The surface at issue mixes positively charged arginine and lysine side chains with acidic groups and oily patches, spread over helices and loops. A binder has to cover the oily parts without stranding a charge or polar group away from water. The target is a THAP-type domain-containing protein from Macrostomum lignano, possibly just one domain of it, and the binder is a nanobody. Every structure and outcome here is a computer prediction, not a laboratory measurement.

Target sequence: MTASRRQCAAYGCQNYTNKCPAQTRFHRFPENRERCEDWARRIFRSDLLGKKNEARWKNAVVCSHHFPDSMYVCPDQRHEPGVRLMPTAYPTLQLYKETAEPYRCS

Starting nanobody: EVQLQASGGGLVQPGGSLRLSCAASGITGKIYFESWYRQAPGKQREVVATIFSDGTTYYQDSVEGRFTISRDMAKNTVYLQMNSLKPEDTAVYFCNAAVSSYYLTDYWGQGTQVTVSS

Here is the predicted structure of the unmutated complex.
């Protein structure tokens, strides 16, 4: 059994491991449970939260488009196969679509 | 500047209730989600409840059914209604907002102490 294609878990992202822009990389959820919960919140996937859903984390991936250069060990080579995220990395880019809203300043 | 002002903590007997408030000001992006965290002495900070911008919510198992997170959009304030309080809920509670502009950025309020003791 070969690994099946996987969609980037970030809400609304249409990148798949077998159908994505060139140089796109996919990163698994981290090992640490609290970091996994943090990633799930940040990618707007409340359906991945809670003990009953934690089994889904082992197969979840987030594509490289959601991480800035600062989250990579070697940013200059972030598009290379096997490139690694920093041990503390989390997704911050191109997450759940923004909507235009009036803002208040204090 | 983005500021989160947490309030509503206090001393309460077991079975009692408290409502925490977290008022946000200075927001220049979209609030993606807001969370309440707590930290008891000698323990790691843990998430208690999250409310997402679409209104969906998540609760830690130990508080589900007792705590309710809600949001007043007109006041830019998030609440944590804590009912049926237990001594194990004793902690400093912190509010957090994740705000999207160019990057998803966390902002934190100061802690408010909740003590459940007879």
């Amino acid at each position: 059994m070969t690994a099946s294609r996987r969609q980037c878990a970030a809400y609304g992202c249409q990148n798949y491991t077998n159908k994505c822009p060139a140089q796109t990389r996919f990163h698994r959820f981290p090992e640490n449970r609290e970091r996994c919960e943090d990633w799930a919140r940040r990618i707007f996937r409340s359906d991945l939260l809670g003990k009953k859903n934690e089994a889904r984390w082992k197969n979840a991936v987030v594509c490289s488009h959601h991480f800035p250069d600062s989250m990579y060990v070697c940013p200059d080579q972030r598009h290379e196969p096997g490139v690694r995220l920093m041990p503390t990395a989390y997704p911050t880019l191109q997450l759940y679509k923004e909507t235009a809203e009036p803002y208040r300043c204090s | 500047e983005v500021q989160l002002q947490a309030s509503g903590g206090g001393l309460v007997q077991p079975g009692g209730s408290l409502r925490l408030s977290c008022a946000a000001s200075g927001i220049t992006g979209k609030i993606y989600f807001e969370s309440w965290y707590r930290q008891a002495p000698g323990k790691q900070r843990e998430v208690v409840a999250t409310i997402f911008s679409d209104g969906t919510t998540y609760y830690q198992d130990s508080v589900e059914g007792r705590f309710t997170i809600s949001r007043d959009m007109a006041k830019n304030t998030v609440y944590l209604q804590m009912n049926s309080l237990k001594p194990e809920d004793t902690a400093v509670y912190f509010c957090n907002a994740a705000v999207s502009s160019y990057y998803l950025t966390d902002y934190w309020g100061q802690g408010t102490q909740v003590t459940v003791s007879s």

Numbering runs sequentially along each chain, not by an antibody scheme. Every mutation is made in the nanobody and compared with the parent sequence, meaning the best design so far.

## Variant 1: position 26

Q: Gly26, in CDR1, has no steady contact with the target. Would glutamine in place of Gly26 be predicted to bind better than the parent sequence?

A: No; neither is favored. Glutamine finds no lasting partner either, which probably explains the tie. The parent sequence stays.

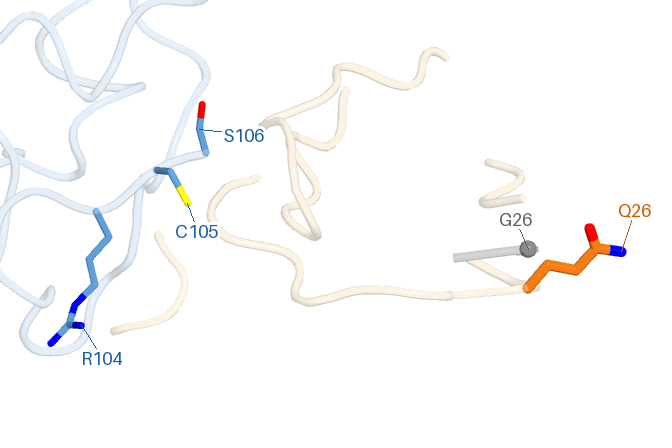
Glutamine in place of Gly26 with target Arg104, Cys105 and Ser106, showing the old residue in gray, the new in orange and the target's in blue. In every panel, a dashed line is a polar contact in that particular model; the text goes by what most predictions agree on, which may be fewer bonds.

## Variant 2: position 56

Q: Thr56, in CDR2, only grazes target Ser46. Does asparagine in place of Thr56 make the modelled association less stable?

A: No, it is predicted to become more stable. Asn56 hydrogen-bonds to Ser46, plausibly because its amide reaches farther than threonine's hydroxyl. Elsewhere, binder Lys30 gains a salt bridge with target Glu98, and binder Tyr102 settles against target Leu93. This becomes the parent sequence.

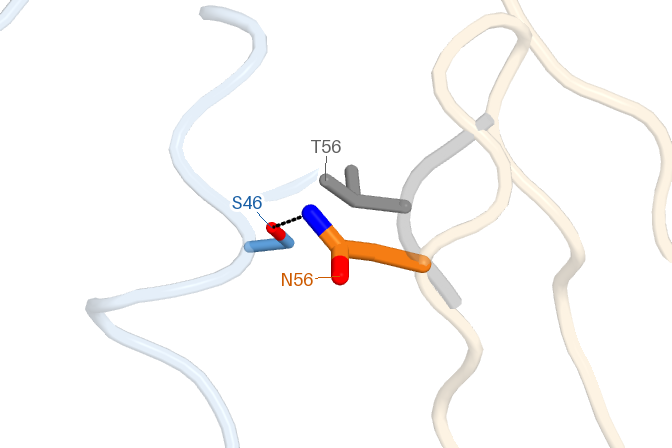
Asparagine in place of Thr56, with target Ser46.

## Variant 3: position 106

Q: Asp106, in CDR3, forms a salt bridge with target Arg42. What happens to predicted binding with glutamate in place of Asp106?

A: It likely falls sharply, and no reliable binding arrangement emerges. The charge is unchanged, so the extra methylene may put the carboxylate where it cannot pair well with Arg42. Asp106 stays.

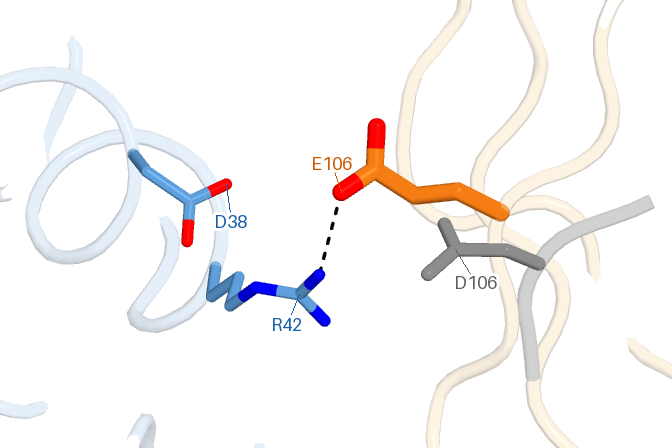
Glutamate in place of Asp106, with target Asp38 and Arg42.

## Variant 4: position 30

Q: Lys30, in CDR1, makes a salt bridge with target Glu98. Predict the consequence of serine in place of Lys30 for target engagement.

A: Probably no change in predicted engagement. Ser30 hydrogen-bonds to Glu98 instead. The charge pair seems to be worth little, as is common where water competes for both partners. Lys30 is retained.

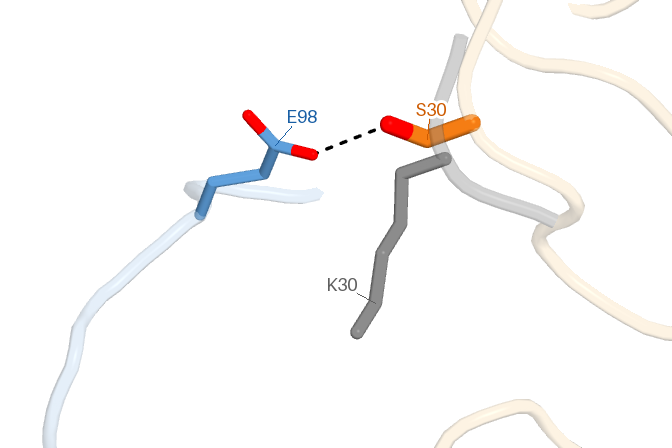
Serine in place of Lys30, with target Glu98.

## Variant 5: position 104

Q: Leu104, in CDR3, rests against target Arg42, Thr92 and Leu95, and its backbone hydrogen-bonds to that of Thr92. Is tyrosine in place of Leu104 expected to make a weaker binder?

A: Yes, a much weaker one in the prediction, with no dependable placement on the target. A long, flat ring with a polar tip probably cannot fit the space that branched leucine fills. Leu104 stays.

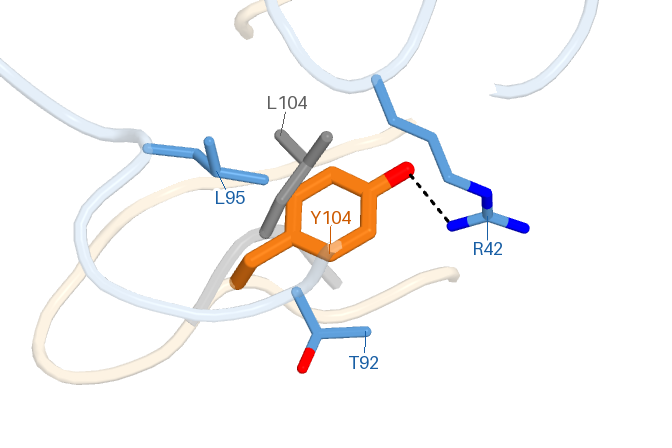
Tyrosine in place of Leu104, with target Arg42, Thr92 and Leu95.

## Variant 6: position 53

Q: Ser53, in CDR2, brushes target Phe44 and Tyr96. Would asparagine in place of Ser53 be favored over the parent sequence?

A: No, the parent sequence is predicted to bind better. Asn53 lies against target Phe44 and Thr99, and binder Asp54 gains a salt bridge with target Lys97, while binder Lys30 loses its own with Glu98. The larger side chain may force an awkward local rearrangement that the new contacts do not repay. Ser53 stays.

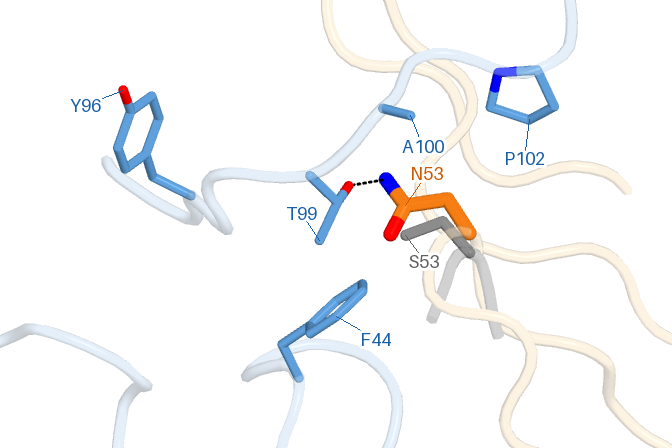
Asparagine in place of Ser53, with target Phe44, Tyr96, Thr99, Ala100 and Pro102.

## Variant 7: position 106

Q: The carboxylate of Asp106 pairs with target Arg42. Does histidine in place of Asp106 make the modelled association less stable?

A: Yes, far less stable, and the prediction settles on no credible complex. Histidine is bulkier and offers no negative charge, so Arg42 presumably loses its partner. The mutation is dropped.

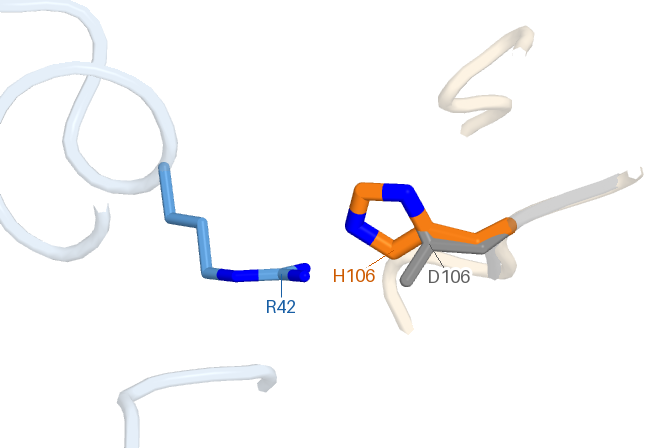
Histidine in place of Asp106, laid onto the earlier design's pose, with target Arg42.

## Variant 8: position 54

Q: Asp54, in CDR2, leans on target Phe44. What happens to predicted binding with proline in place of Asp54?

A: It likely goes down. Pro54 still touches Phe44. Binder Lys30 loses its salt bridge with Glu98, but the Ser30 variant tolerated that loss, so the contacts do not explain the result. Proline may strain the CDR2 turn. Asp54 stays.

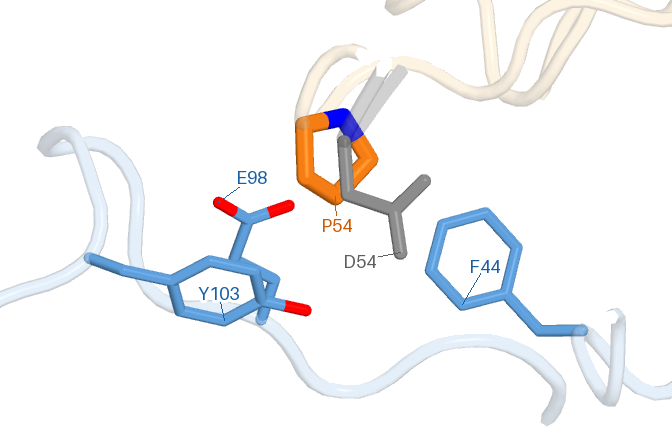
Proline in place of Asp54, with target Phe44, Glu98 and Tyr103.

## Variant 9: position 104

Q: Leu104 meets target Arg42, Thr92 and Leu95 and shares a backbone hydrogen bond with Thr92. Predict the consequence of proline in place of Leu104.

A: Much weaker engagement is expected, with no trustworthy bound structure. Proline lacks both a backbone NH and leucine's reach. Taken with tyrosine, this suggests that the site needs leucine's shape as well as a backbone free to pair. Leu104 stays.

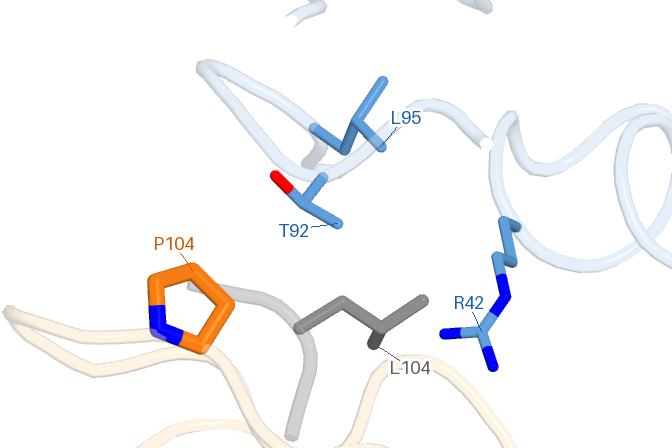
Proline in place of Leu104, with target Arg42, Thr92 and Leu95.

## Variant 10: position 52

Q: Phe52, in CDR2, nestles among target Arg41, Phe44, Ser46 and Leu49. Might tyrosine in place of Phe52 make a weaker binder?

A: Yes, a far weaker one is predicted, and no convincing complex forms. Only a hydroxyl is added, so the pocket probably lacks either room for it or a partner to replace the water it sheds. Phe52 stays.

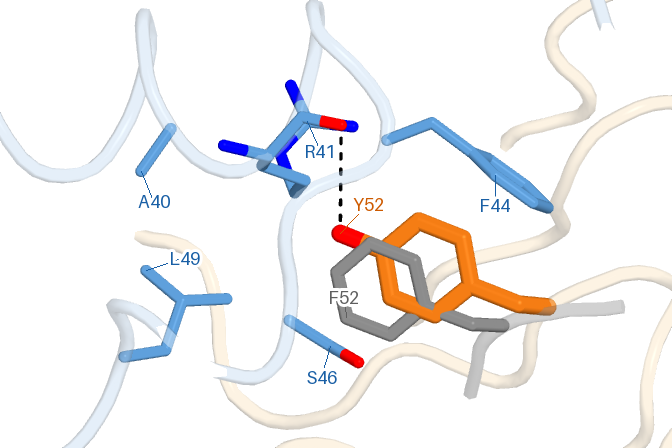
Tyrosine in place of Phe52, with target Ala40, Arg41, Phe44, Ser46 and Leu49.

## Variant 11: position 53

Q: Ser53 makes only glancing contact with target Phe44 and Tyr96. Would alanine in place of Ser53 be preferred for engaging the target?

A: No; the two are predicted to bind about equally. Ala53 sits against Phe44. Since asparagine fares worse, small size seems to matter more here than the hydroxyl. The parent sequence stays.

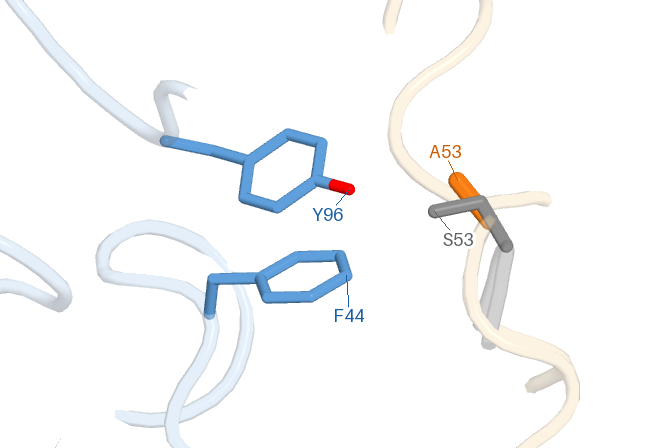
Alanine in place of Ser53, with target Phe44 and Tyr96.

## Variant 12: position 30

Q: Lys30 pairs its charge with target Glu98. Does asparagine in place of Lys30 make the modelled association less stable?

A: No, predicted stability is about the same. Asn30 merely skims target Lys97, and binder Tyr102 loses its hold on target Leu93. Neither that contact nor the salt bridge appears essential. Lys30 is retained.

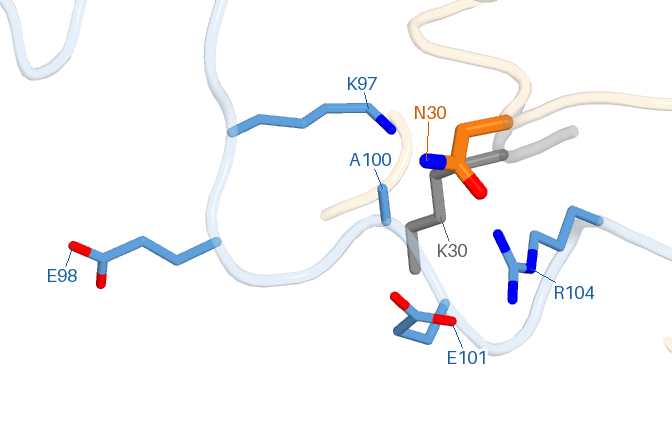
Asparagine in place of Lys30, with target Lys97, Glu98, Ala100, Glu101 and Arg104.

## Variant 13: position 102

Q: Tyr102, in CDR3, lies against target Leu93. What happens to predicted binding with arginine in place of Tyr102?

A: It likely stays put. Arg102 hardly reaches Leu93, which suggests that the ring's packing contributes little in this parent sequence. Tyr102 is retained.

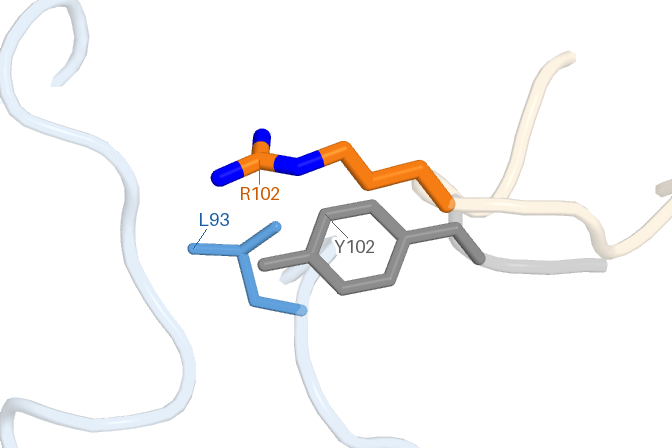
Arginine in place of Tyr102, with target Leu93.

## Variant 14: position 103

Q: The binder's Tyr103, in CDR3, covers target Pro68 and Leu93. Predict the consequence of glutamate in place of Tyr103.

A: Probably stronger engagement, by the prediction. Glu103 hydrogen-bonds to target Thr92 and packs against Thr92 and Leu93. The nanobody shifts on the target, and binder Tyr102 leaves Leu93. The new hydrogen bond may help, as may a slimmer side chain that lets CDR3 reseat, but these effects cannot be separated. This becomes the parent sequence.

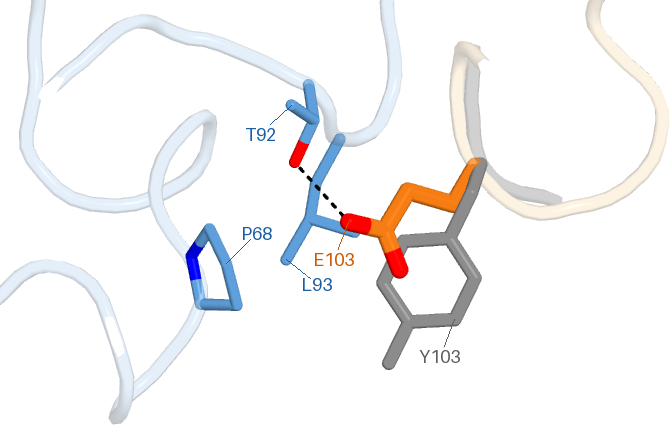
Glutamate in place of Tyr103, with target Pro68, Thr92 and Leu93.

## Variant 15: position 106

Q: In the new parent sequence, Asp106 still forms its salt bridge with target Arg42. Is glycine in place of Asp106 expected to make a weaker binder?

A: Yes, a much weaker one, with no reliable docking predicted. Glycine removes the side chain and may loosen the loop. Together with glutamate and histidine, it points to a need for negative charge at just aspartate's length. Asp106 stays.

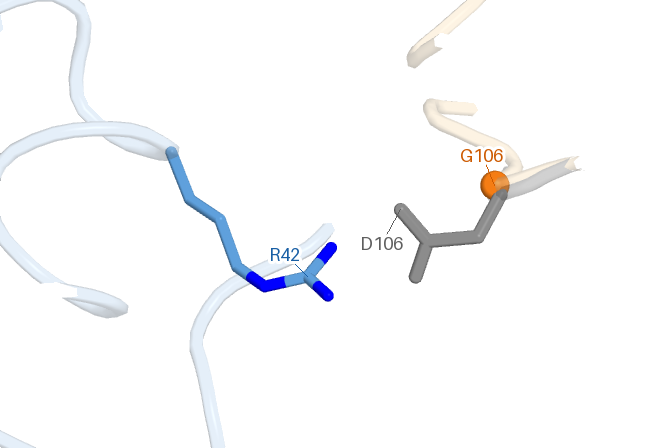
Glycine in place of Asp106, laid onto the earlier design's pose, with target Arg42.

## Variant 16: position 35

Q: Ser35, in CDR1, lightly touches target Arg41. Would glutamine in place of Ser35 be favored over the parent sequence?

A: No, the parent sequence is predicted to bind better. Gln35 gets no firmer grip on Arg41, and the binder's framework Tyr37 loses its hydrogen bond to that arginine. The longer side chain may nudge Arg41 out of position. Ser35 stays.

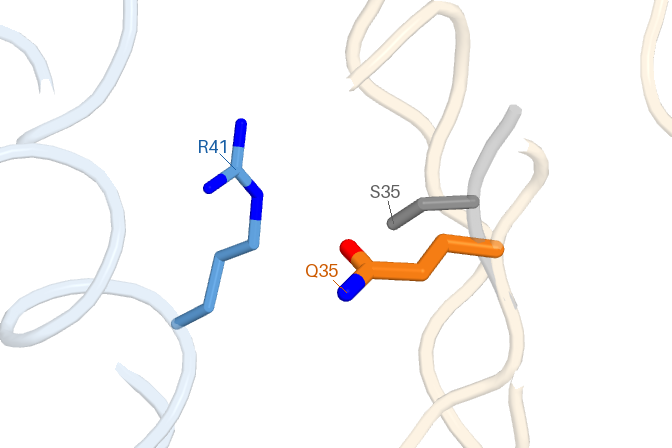
Glutamine in place of Ser35, with target Arg41.

## Variant 17: position 33

Q: Phe33, in CDR1, packs against target Arg41 and Arg42. Does tyrosine in place of Phe33 make the modelled association less stable?

A: No, predicted stability holds about level. Tyr33 keeps the same contacts. Aromatic rings lie well against arginines, and the hydroxyl apparently finds room here, unlike at position 52. Phe33 is retained.

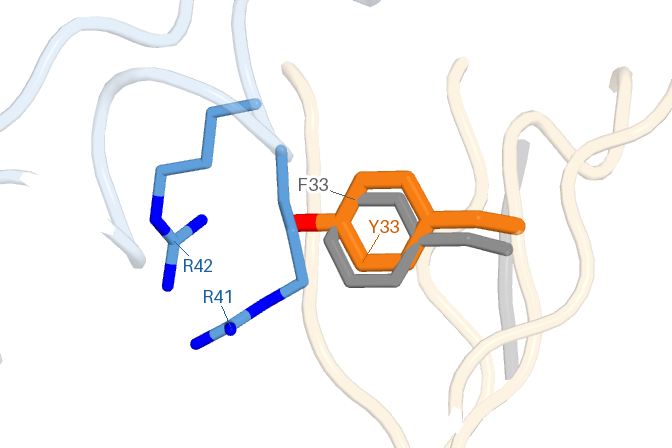
Tyrosine in place of Phe33, with target Arg41 and Arg42.

## Variant 18: position 32

Q: Tyr32, in CDR1, packs against target Leu95 and Tyr96 and hydrogen-bonds to their backbone. What happens to predicted binding with serine in place of Tyr32?

A: It likely goes up, although Ser32 only grazes target Phe44 and Tyr96. The new contacts appear in CDR3, where binder Tyr102 now packs on target Leu93 and Gln94 and makes a backbone-to-backbone hydrogen bond with Gln94. Removing the ring may let this target loop settle against CDR3. The mutation is kept.

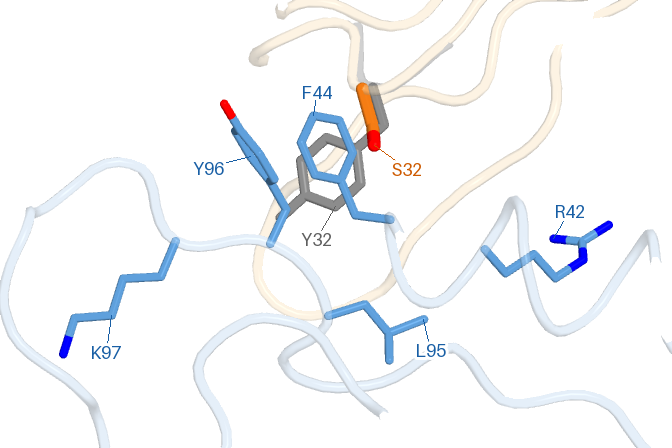
Serine in place of Tyr32, with target Arg42, Phe44, Leu95, Tyr96 and Lys97.

## The resulting design

Variant 18 is the best overall, carrying asparagine in place of Thr56, glutamate in place of Tyr103 and serine in place of Tyr32. It is predicted to bind far better than the starting nanobody, and its interface is modelled with confidence.

Final nanobody: EVQLQASGGGLVQPGGSLRLSCAASGITGKISFESWYRQAPGKQREVVATIFSDGNTYYQDSVEGRFTISRDMAKNTVYLQMNSLKPEDTAVYFCNAAVSSYELTDYWGQGTQVTVSS

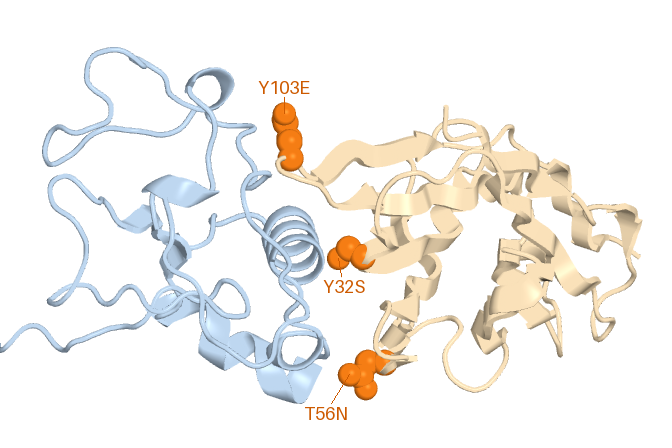
The whole final complex, with the target in pale blue, the binder in pale orange and the side chains that differ from the start as orange spheres.

## What this target wants

The predictions favor an interface anchored around target Arg41 and Arg42. Binder Phe52 supplies a plain aromatic ring among target Arg41, Phe44, Ser46 and Leu49. Binder Leu104 sets a branched hydrocarbon against target Arg42, Thr92 and Leu95 while pairing backbones with Thr92, and binder Asp106 gives Arg42 a short carboxylate. Phenylalanine or tyrosine at binder position 33 covers both arginines.

Around these anchors, the predictions favor asparagine at binder position 56 for target Ser46, glutamate at 103 beside target Thr92 and Leu93, and serine at 32, which seems to let CDR3 pair with target Gln94. Binder Tyr58 and Asp61 also meet target Glu37 and Lys51 respectively, though neither is varied. Binder positions 26, 30 and 102 tolerate the mutations tried.

The predictions disfavor larger side chains at binder positions 35 and 53, proline at 54, and every replacement tried at 52, 104 and 106, even those that add only a hydroxyl or a methylene.